# Shaping a minibinder for DNA polymerase III subunit delta

This site asks a binder to handle two kinds of chemistry at once. Helices on the target expose valine, isoleucine, alanine and phenylalanine, while neighbouring loops offer charged side chains and backbone groups. Burying the nonpolar surface is generally favorable, but any polar group that loses its water needs a new partner.

The target is bacterial DNA polymerase III subunit delta, and the sequence used may be one domain of it: MALTLGDANRMVQAAIGEAERIGINLSVAVVDAGGHLLAFNRMENAIFISAVAAQGKAIGSVGFGRDSSAIPGDSPVIQAIMATQGGKIIPAQGALPIVQNGQVVGAIGGSGGTAQQDEDCARMGLSAL

The starting design is a 63-residue minibinder that meets the target with two helices and the loop between them: HKTRKERAAERFVKEMFEDLFNLKKHFANSDDDSGAESGAFSPQFLALFFLAFRVQLQKILNQ

The two are predicted to dock like this:
Amino acid sequence: MALTLGDANRMVQAAIGEAERIGINLSVAVVDAGGHLLAFNRMENAIFISAVAAQGKAIGSVGFGRDSSAIPGDSPVIQAIMATQGGKIIPAQGALPIVQNGQVVGAIGGSGGTAQQDEDCARMGLSAL
Amino acid sequence: HKTRKERAAERFVKEMFEDLFNLKKHFANSDDDSGAESGAFSPQFLALFFLAFRVQLQKILNQ
């Protein structure tokens, strides 16, 4: 079962709602199973690097099928993959895989707060699926 | 008697497969909330790994 654009937009808005509630400026990205962007929003005061990071964390999460916090950034294999993928993968906390029927169908990632705040916002996004 | 390129290639191959094994162990021990199958590499991860492996090895052997 594939994510729809409507699913992705609901998750983005829920993550932004959580960011507003806790008082951070968040970028949030939802990618599909192939790591391609479905939905993205940057809150006005989120710095541009957070936009890059949110997408990169989500791509990492779906690429490994794990929370992005679980990706060991100093692994030579991970570094080789990152180099071959043009730096699109960011192995840092803040993204979660979207799982349906035991299958990873995408990921949602946030950036702009602390690492835990980013993940908490992504998890709020998952709850709106 | 091996060339510099051949020694570099052998070291790269050893490093990559040793680290791949370490990653498998790492993900088998990981306690994340994804609901994803523990310890297994996804087909997408394996495709990324083998692409990266071939690209990097080719660079070593060409330079």

All the structures and binding outcomes here are computer predictions, not measurements. Each variant is made from the best design so far and compared with it.

## 1. L48H/F49A

If you make L48H/F49A in this binder, predicted binding goes down. Both positions are in helix 2, where L48 rests against target G63, I81 and Q85, and F49 covers target V77. Histidine and alanine only graze the surface. Other binder residues gain contact with V77, but apparently too little to make up for losing two large hydrophobic side chains. The starting design stays.

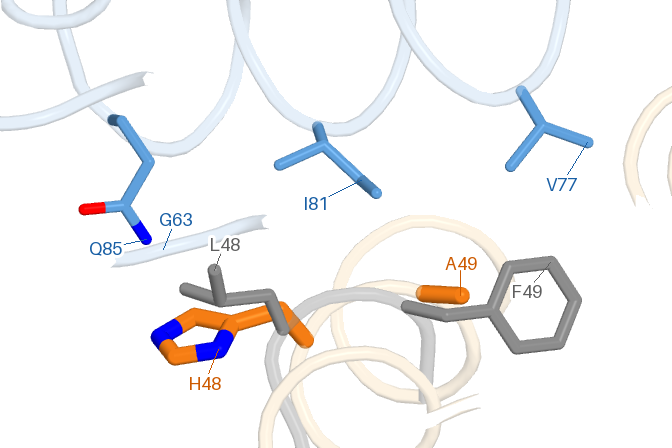
L48H/F49A with the old side chains in gray, the new ones in orange, and target G63, V77, I81 and Q85 in blue. Only one of the repeated predictions is pictured each time, with dashes for its possible hydrogen bonds; the discussion ignores those that don't recur across predictions.

## 2. F27W

Change: F27W. Predicted effect on the binder's hold on the target: tighter. In helix 1, F27 lies against target R66 and A70. Tryptophan keeps the R66 contact, reaches target F64 and I78, and hydrogen-bonds to the backbone of A70.

The indole probably suits this border between loop and helix because it offers both a wider nonpolar face and an NH donor, which phenylalanine lacks. The gain comes even though binder D33 moves near the like-charged target D67 and binder L51 loosens from target T84. F27W is kept.

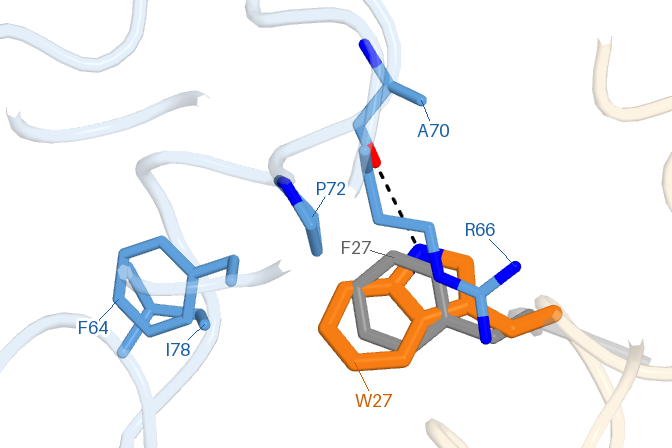
F27W among target F64, R66, A70, P72 and I78.

## 3. L20W/D32L

Relative to the best design so far, L20W/D32L weakens the modelled association. Position 20 in helix 1 only brushes target V77, whether it is leucine or tryptophan. In the binder's loop, D32 forms a salt bridge with target R66 while sitting near target D67, and leucine finds no lasting contact there. The lost salt bridge is a plausible cause, although the two substitutions are not tested separately. Neither is kept.

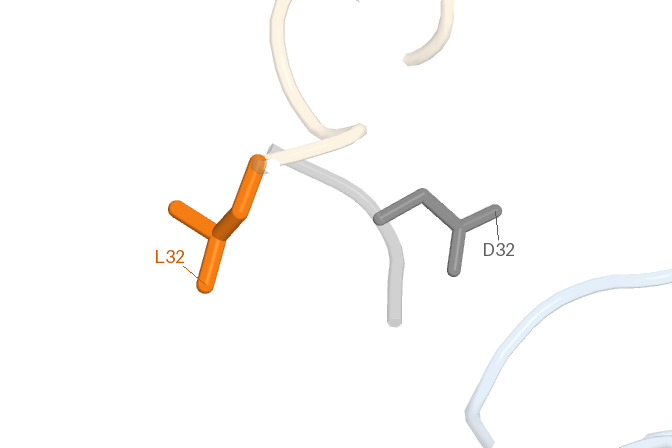
D32L, with the old binder laid onto the new pose and no target residue near enough to draw.

## 4. E15V/L23M

As long as E15V/L23M is included, the binder is expected to underperform the best design so far. Both helix 1 positions keep their partners: target P76 for residue 15, and target P72, V77 and I78 for residue 23. Farther away, binder D33 loses its salt bridge to target R123 but also escapes target D67.

The contacts don't explain the loss well. Valine's poor helix propensity or methionine's flexibility might contribute. The pair is dropped.

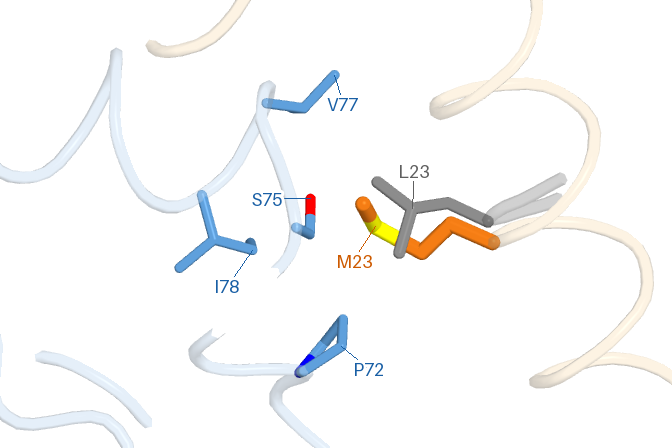
L23M beside target P72, S75, V77 and I78.

## 5. W27Y/G39Y

Introduced into the best design so far, W27Y/G39Y produces a large loss in predicted binding. The variant cannot be placed reliably on the target, so its contacts are unknown. Tyrosine may be unable to match the way W27 spans target F64, R66 and I78 while bonding to the A70 backbone. Binder G39 hardly meets target R66, but replacing a glycine could disturb the loop's shape. Both substitutions are discarded.

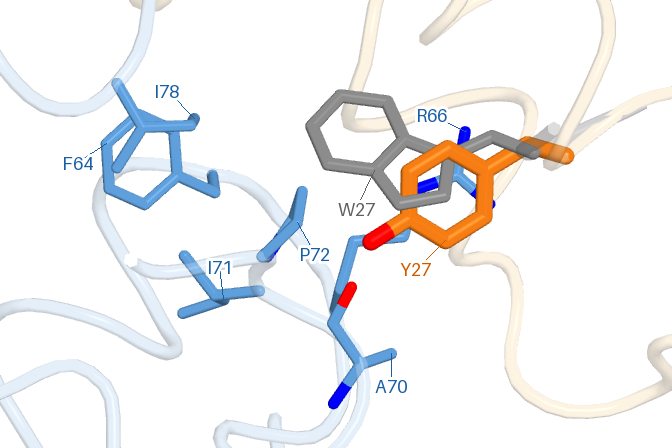
W27Y laid onto the earlier design's pose, with target F64, R66, A70, I71, P72 and I78.

## 6. S34L

If you make S34L, predicted binding stays put. This loop serine only skims target G65, P97 and V99, and leucine settles against none of them. Binder D33 again loses both its salt bridge to target R123 and its closeness to target D67, which suggests that this shift alone does not explain the losses in variants 3 and 4. The design keeps S34.

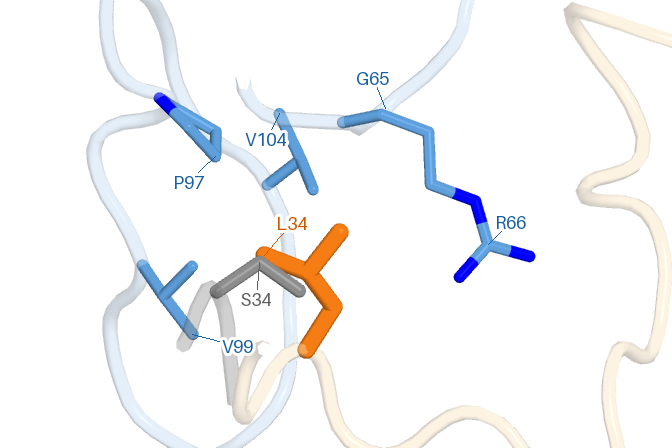
S34L near target G65, R66, P97, V99 and V104.

## 7. L20I/L23F

Change: L20I/L23F. Predicted effect on the binder's hold: much looser, with no trustworthy bound arrangement. Binder L20 is marginal to the interface, whereas L23 nestles among target P72, V77 and I78. A rigid phenyl ring may not fit that space, though a β-branched isoleucine could also unsettle helix 1. Both leucines stay.

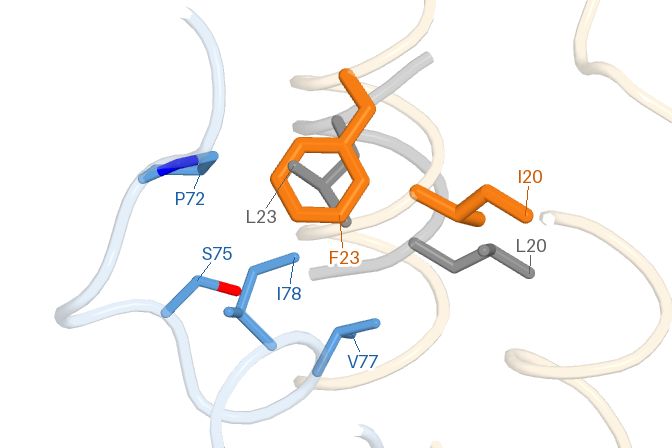
L20I/L23F with target P72, S75, V77 and I78.

## 8. F49G/A52L

Relative to the best design so far, F49G/A52L greatly weakens the predicted association, and the complex is too uncertain to read contacts from. Glycine removes the ring that covers target V77 and is also a poor helix former. Binder A52 sits directly against target A80 and I81, so a leucine there could prop helix 2 away from the surface. Either effect might be enough, and the pair is set aside.

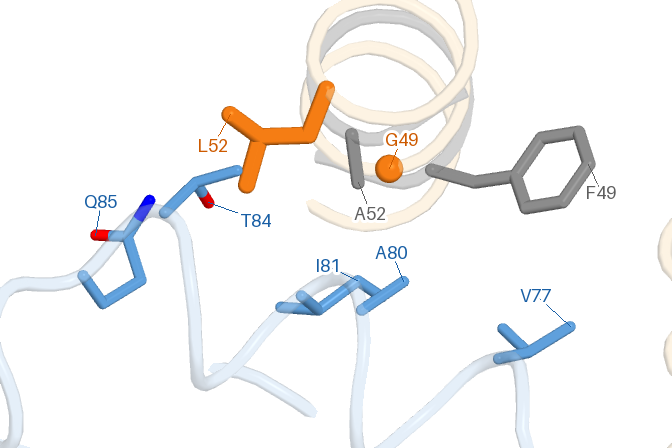
F49G/A52L laid onto the earlier design's pose, with target V77, A80, I81, T84 and Q85.

## 9. D19M/W27Q

With D19M/W27Q included, the binder is expected to fall far short of the best design so far. No dependable docking emerges. In helix 1, D19 lies along target S75, P76 and V77, hydrogen-bonding to S75 and to the V77 backbone. Aspartate is a natural partner for the free NH groups at the start of a helix, and methionine is a poor stand-in. Glutamine meanwhile gives up the aromatic face of W27, so two anchors are probably lost together. Neither substitution is kept.

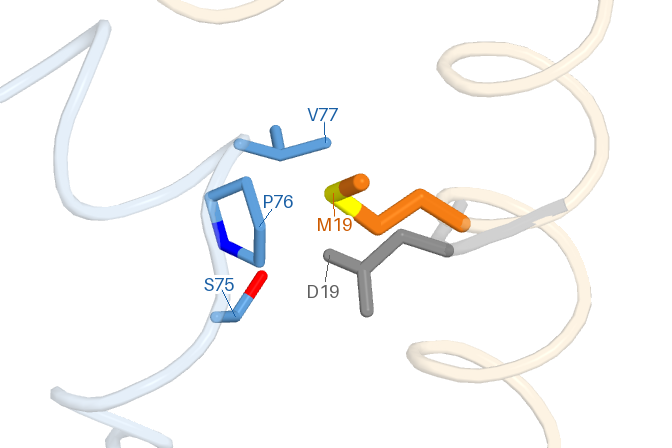
D19M next to target S75, P76 and V77.

## 10. D19L/A52Y

Introduced into the best design so far, D19L/A52Y produces a steep loss in computed binding, again without a credible complex. Leucine is close to aspartate in shape, but its side chain cannot hydrogen-bond to target S75 or V77. Tyrosine puts a large ring where a methyl group meets target A80 and I81. Lost polar bonds and crowding are both reasonable suspects, and the design is left as it is.

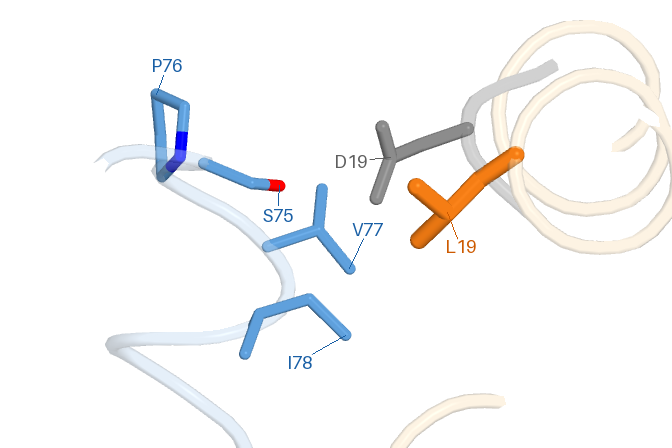
D19L next to target S75, P76, V77 and I78.

## 11. D19G/F45Y

If you make D19G/F45Y, predicted binding goes down sharply. Glycine loses the hydrogen bonds to target S75 and V77 and retains only a faint touch on V77. In helix 2, tyrosine meets the same target residues as F45 does: F64, V77 and I81.

The visible damage is therefore at position 19, in line with the other D19 replacements, although a hydroxyl among these nonpolar neighbours may have its own cost. New contacts from binder M16 to target A80 and from binder L51 to target T84 do not rescue the variant, which is dropped.

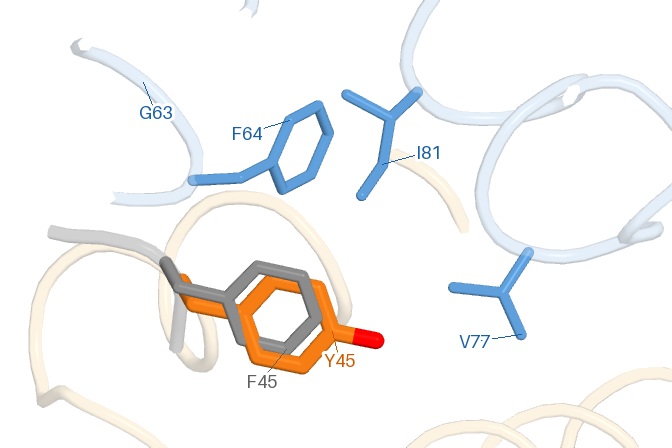
F45Y among target G63, F64, V77 and I81.

## 12. L51H/Q56I

Change: L51H/Q56I. Predicted effect on the binder's hold: tighter. Both sit in helix 2. Position 51 stays at the fringe of target T84 and Q85 with either residue. Q56 scarcely reaches target A83, whereas isoleucine lies against target A80 and T84. Binder A52 also gains T84, and binder Q44 gains a hydrogen bond to the backbone of target A33.

Isoleucine plausibly extends the hydrophobic seam along the target helix, but no variant separates its effect from that of the histidine. Both join W27 in the design.

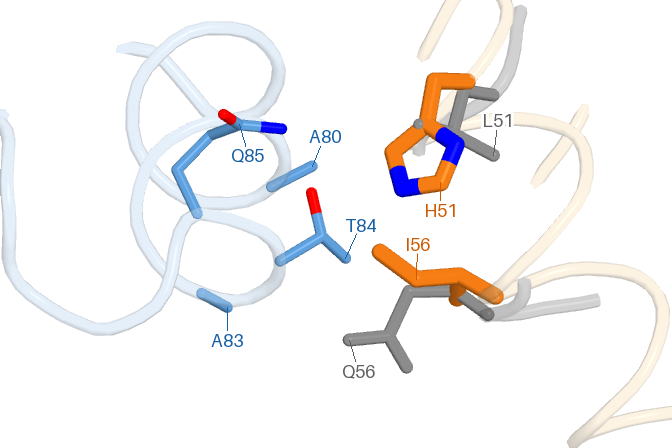
L51H/Q56I with target A80, A83, T84 and Q85.

## 13. L48T

Relative to the best design so far, L48T weakens the computed association. Leucine bridges target G63, I81 and Q85, while the shorter threonine holds only I81. Its neighbours also let go: binder Q44 loses target G63 and a hydrogen bond to the target V104 backbone, and binder F45 loses its backbone hydrogen bond with G63.

Together with variant 1, this suggests that leucine's nonpolar reach helps seat this part of helix 2. L48 stays.

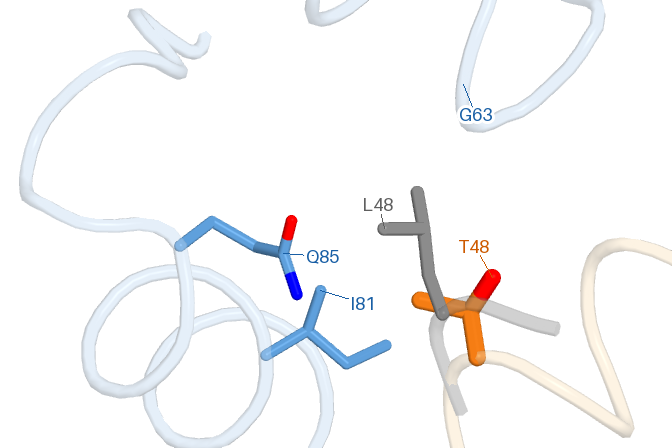
L48T beside target G63, I81 and Q85.

## 14. D33S/A36I

As long as D33S/A36I is included, the binder is expected to outbind the best design so far. In the loop, D33 has mixed surroundings: a salt bridge to target R123 and a backbone hydrogen bond to target D67, but also D67's negative charge close by. Serine gives up these interactions and only lightly touches either residue, while binder D32 gains a hydrogen bond to the D67 backbone.

A36 just grazes target G102, and isoleucine makes a proper hydrophobic contact with target V104. Reduced repulsion, added burial or both could account for the gain. Both substitutions are kept.

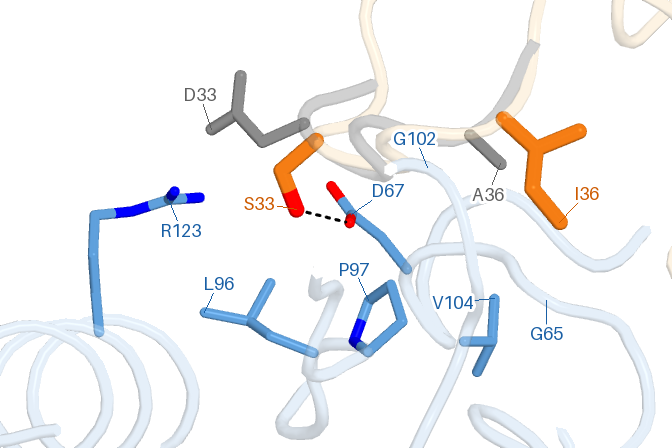
D33S/A36I with nearby target residues, including D67, G102, V104 and R123.

## 15. H26Y/A40Q

Introduced into the best design so far, H26Y/A40Q produces no net change in predicted binding. Either ring at position 26 in helix 1 leans on target P72. In the loop, position 40 loses its backbone hydrogen bond to target R66 and binder D32 slips off that arginine, while binder S33 gains a hydrogen bond to target R123. These changes may offset each other, or simply matter little. The pair is not adopted.

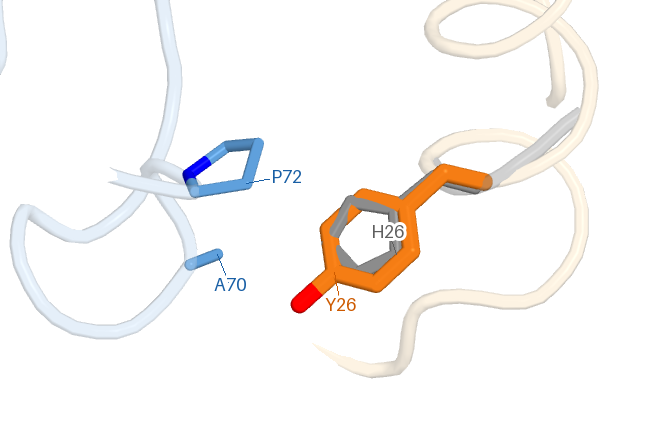
H26Y near target A70 and P72.

## 16. W27F/S33D

If you make W27F/S33D, restoring two starting residues, predicted binding goes down. Phenylalanine keeps target R66 but loses target F64 and the hydrogen bond to A70. Nearby, binder L23 loses target I78 and binder H26 loses target P72. The restored aspartate finds no stable partner, and binder D32 loses its bond to the target D67 backbone.

This agrees with the advantage of tryptophan in variant 2, though S33D may share the blame. W27 and S33 remain.

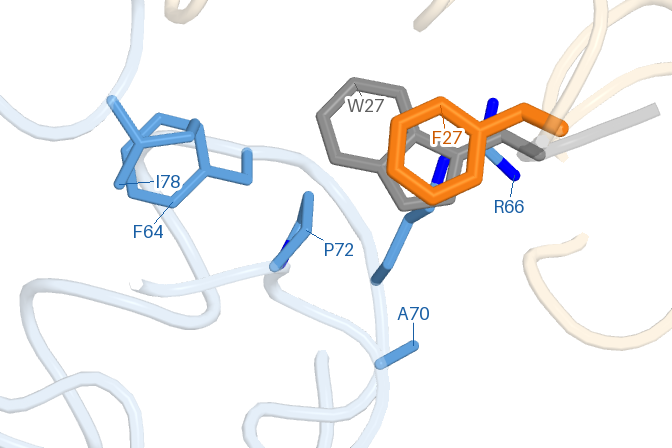
W27F among target F64, R66, A70, P72 and I78.

## 17. S33N

Change: S33N. Predicted effect on the binder's hold: neither tighter nor looser. Where serine sits loosely by target D67 and R123, N33 makes a backbone hydrogen bond to D67. Binder I36 gains contact with target R66, while binder D32 loses both R66 and its own bond to D67. The loop seems to trade one set of contacts for a comparable one, so serine stays.

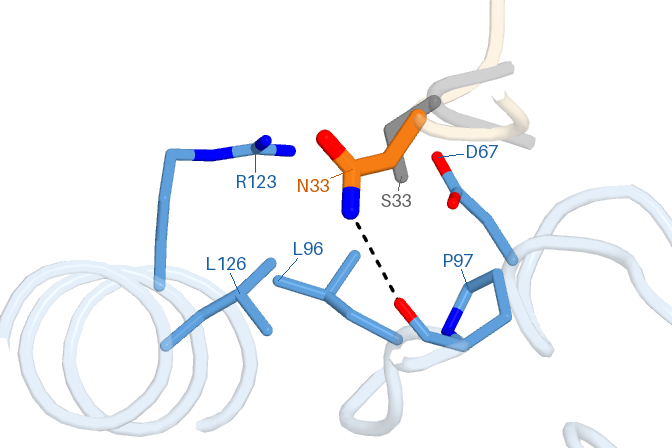
S33N with target D67, L96, P97, R123 and L126.

## 18. M16W

Relative to the best design so far, M16W weakens the predicted association. In helix 1, methionine lies over target P76 and V77, and tryptophan shifts to V77 and A80. Binder E15 then loses target P76, binder D19 fits less closely against target S75, and binder A52 loses A80. The bulky indole appears to win its new contact by displacing its neighbours, so M16 is retained.

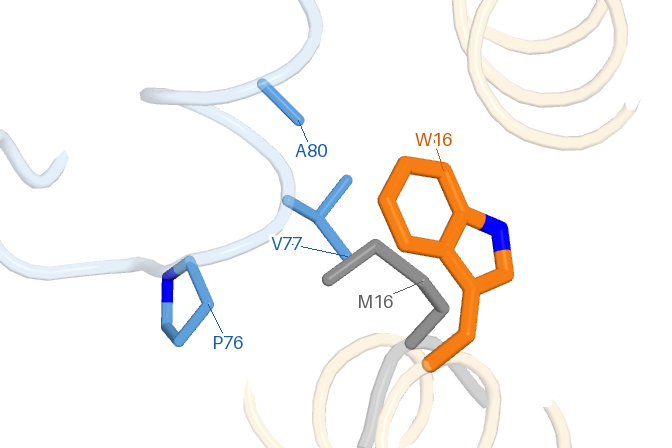
M16W beside target P76, V77 and A80.

## The resulting design

The best design overall is variant 14, which carries F27W/D33S/A36I/L51H/Q56I. It is predicted to bind far better than the starting design, and its interface is modelled with confidence.

Its sequence is: HKTRKERAAERFVKEMFEDLFNLKKHWANSDDSSGIESGAFSPQFLALFFHAFRVILQKILNQ

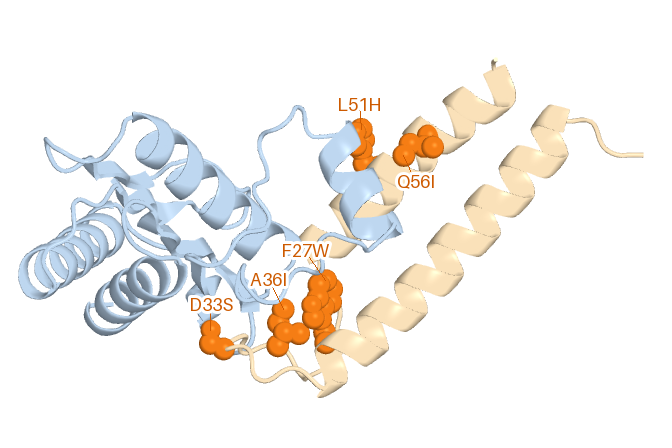
The whole final complex, with the target in pale blue, the binder in pale orange, and the side chains that differ from the start as orange spheres.

## What this target wants from a binder

The predictions favor a closely fitted hydrophobic cover over target F64 and the helix running from P76 to T84. Binder M16 and L23 supply it from helix 1, and F45, L48, F49, A52 and I56 from helix 2. Single substitutions support methionine over tryptophan at 16 and leucine over threonine at 48. The case for the others, including a small residue at 52, rests on contacts and paired changes.

At the edge of that patch, the predictions favor side chains that satisfy the target's backbone. Tryptophan at 27 combines aromatic contact with a hydrogen bond to target A70, and is the only substitution that improves the design when made alone. Aspartate at 19 engages target S75 and V77. Every variant lacking it fares far worse, though each also carries a second substitution.

The binder's loop is more forgiving in places. A neutral polar residue at 33, serine or asparagine, does well alongside an isoleucine at 36 that can reach target V104, and positions 34 and 40 tolerate the changes tried.

On the same predicted evidence, avoid adding bulk at 16, 23 or 52, trimming the hydrophobic side chains at 48 or 49, and replacing D19 or W27. Extra nonpolar surface looks most promising at the rim, at positions such as 36 and 56, where it can reach an uncovered part of the target.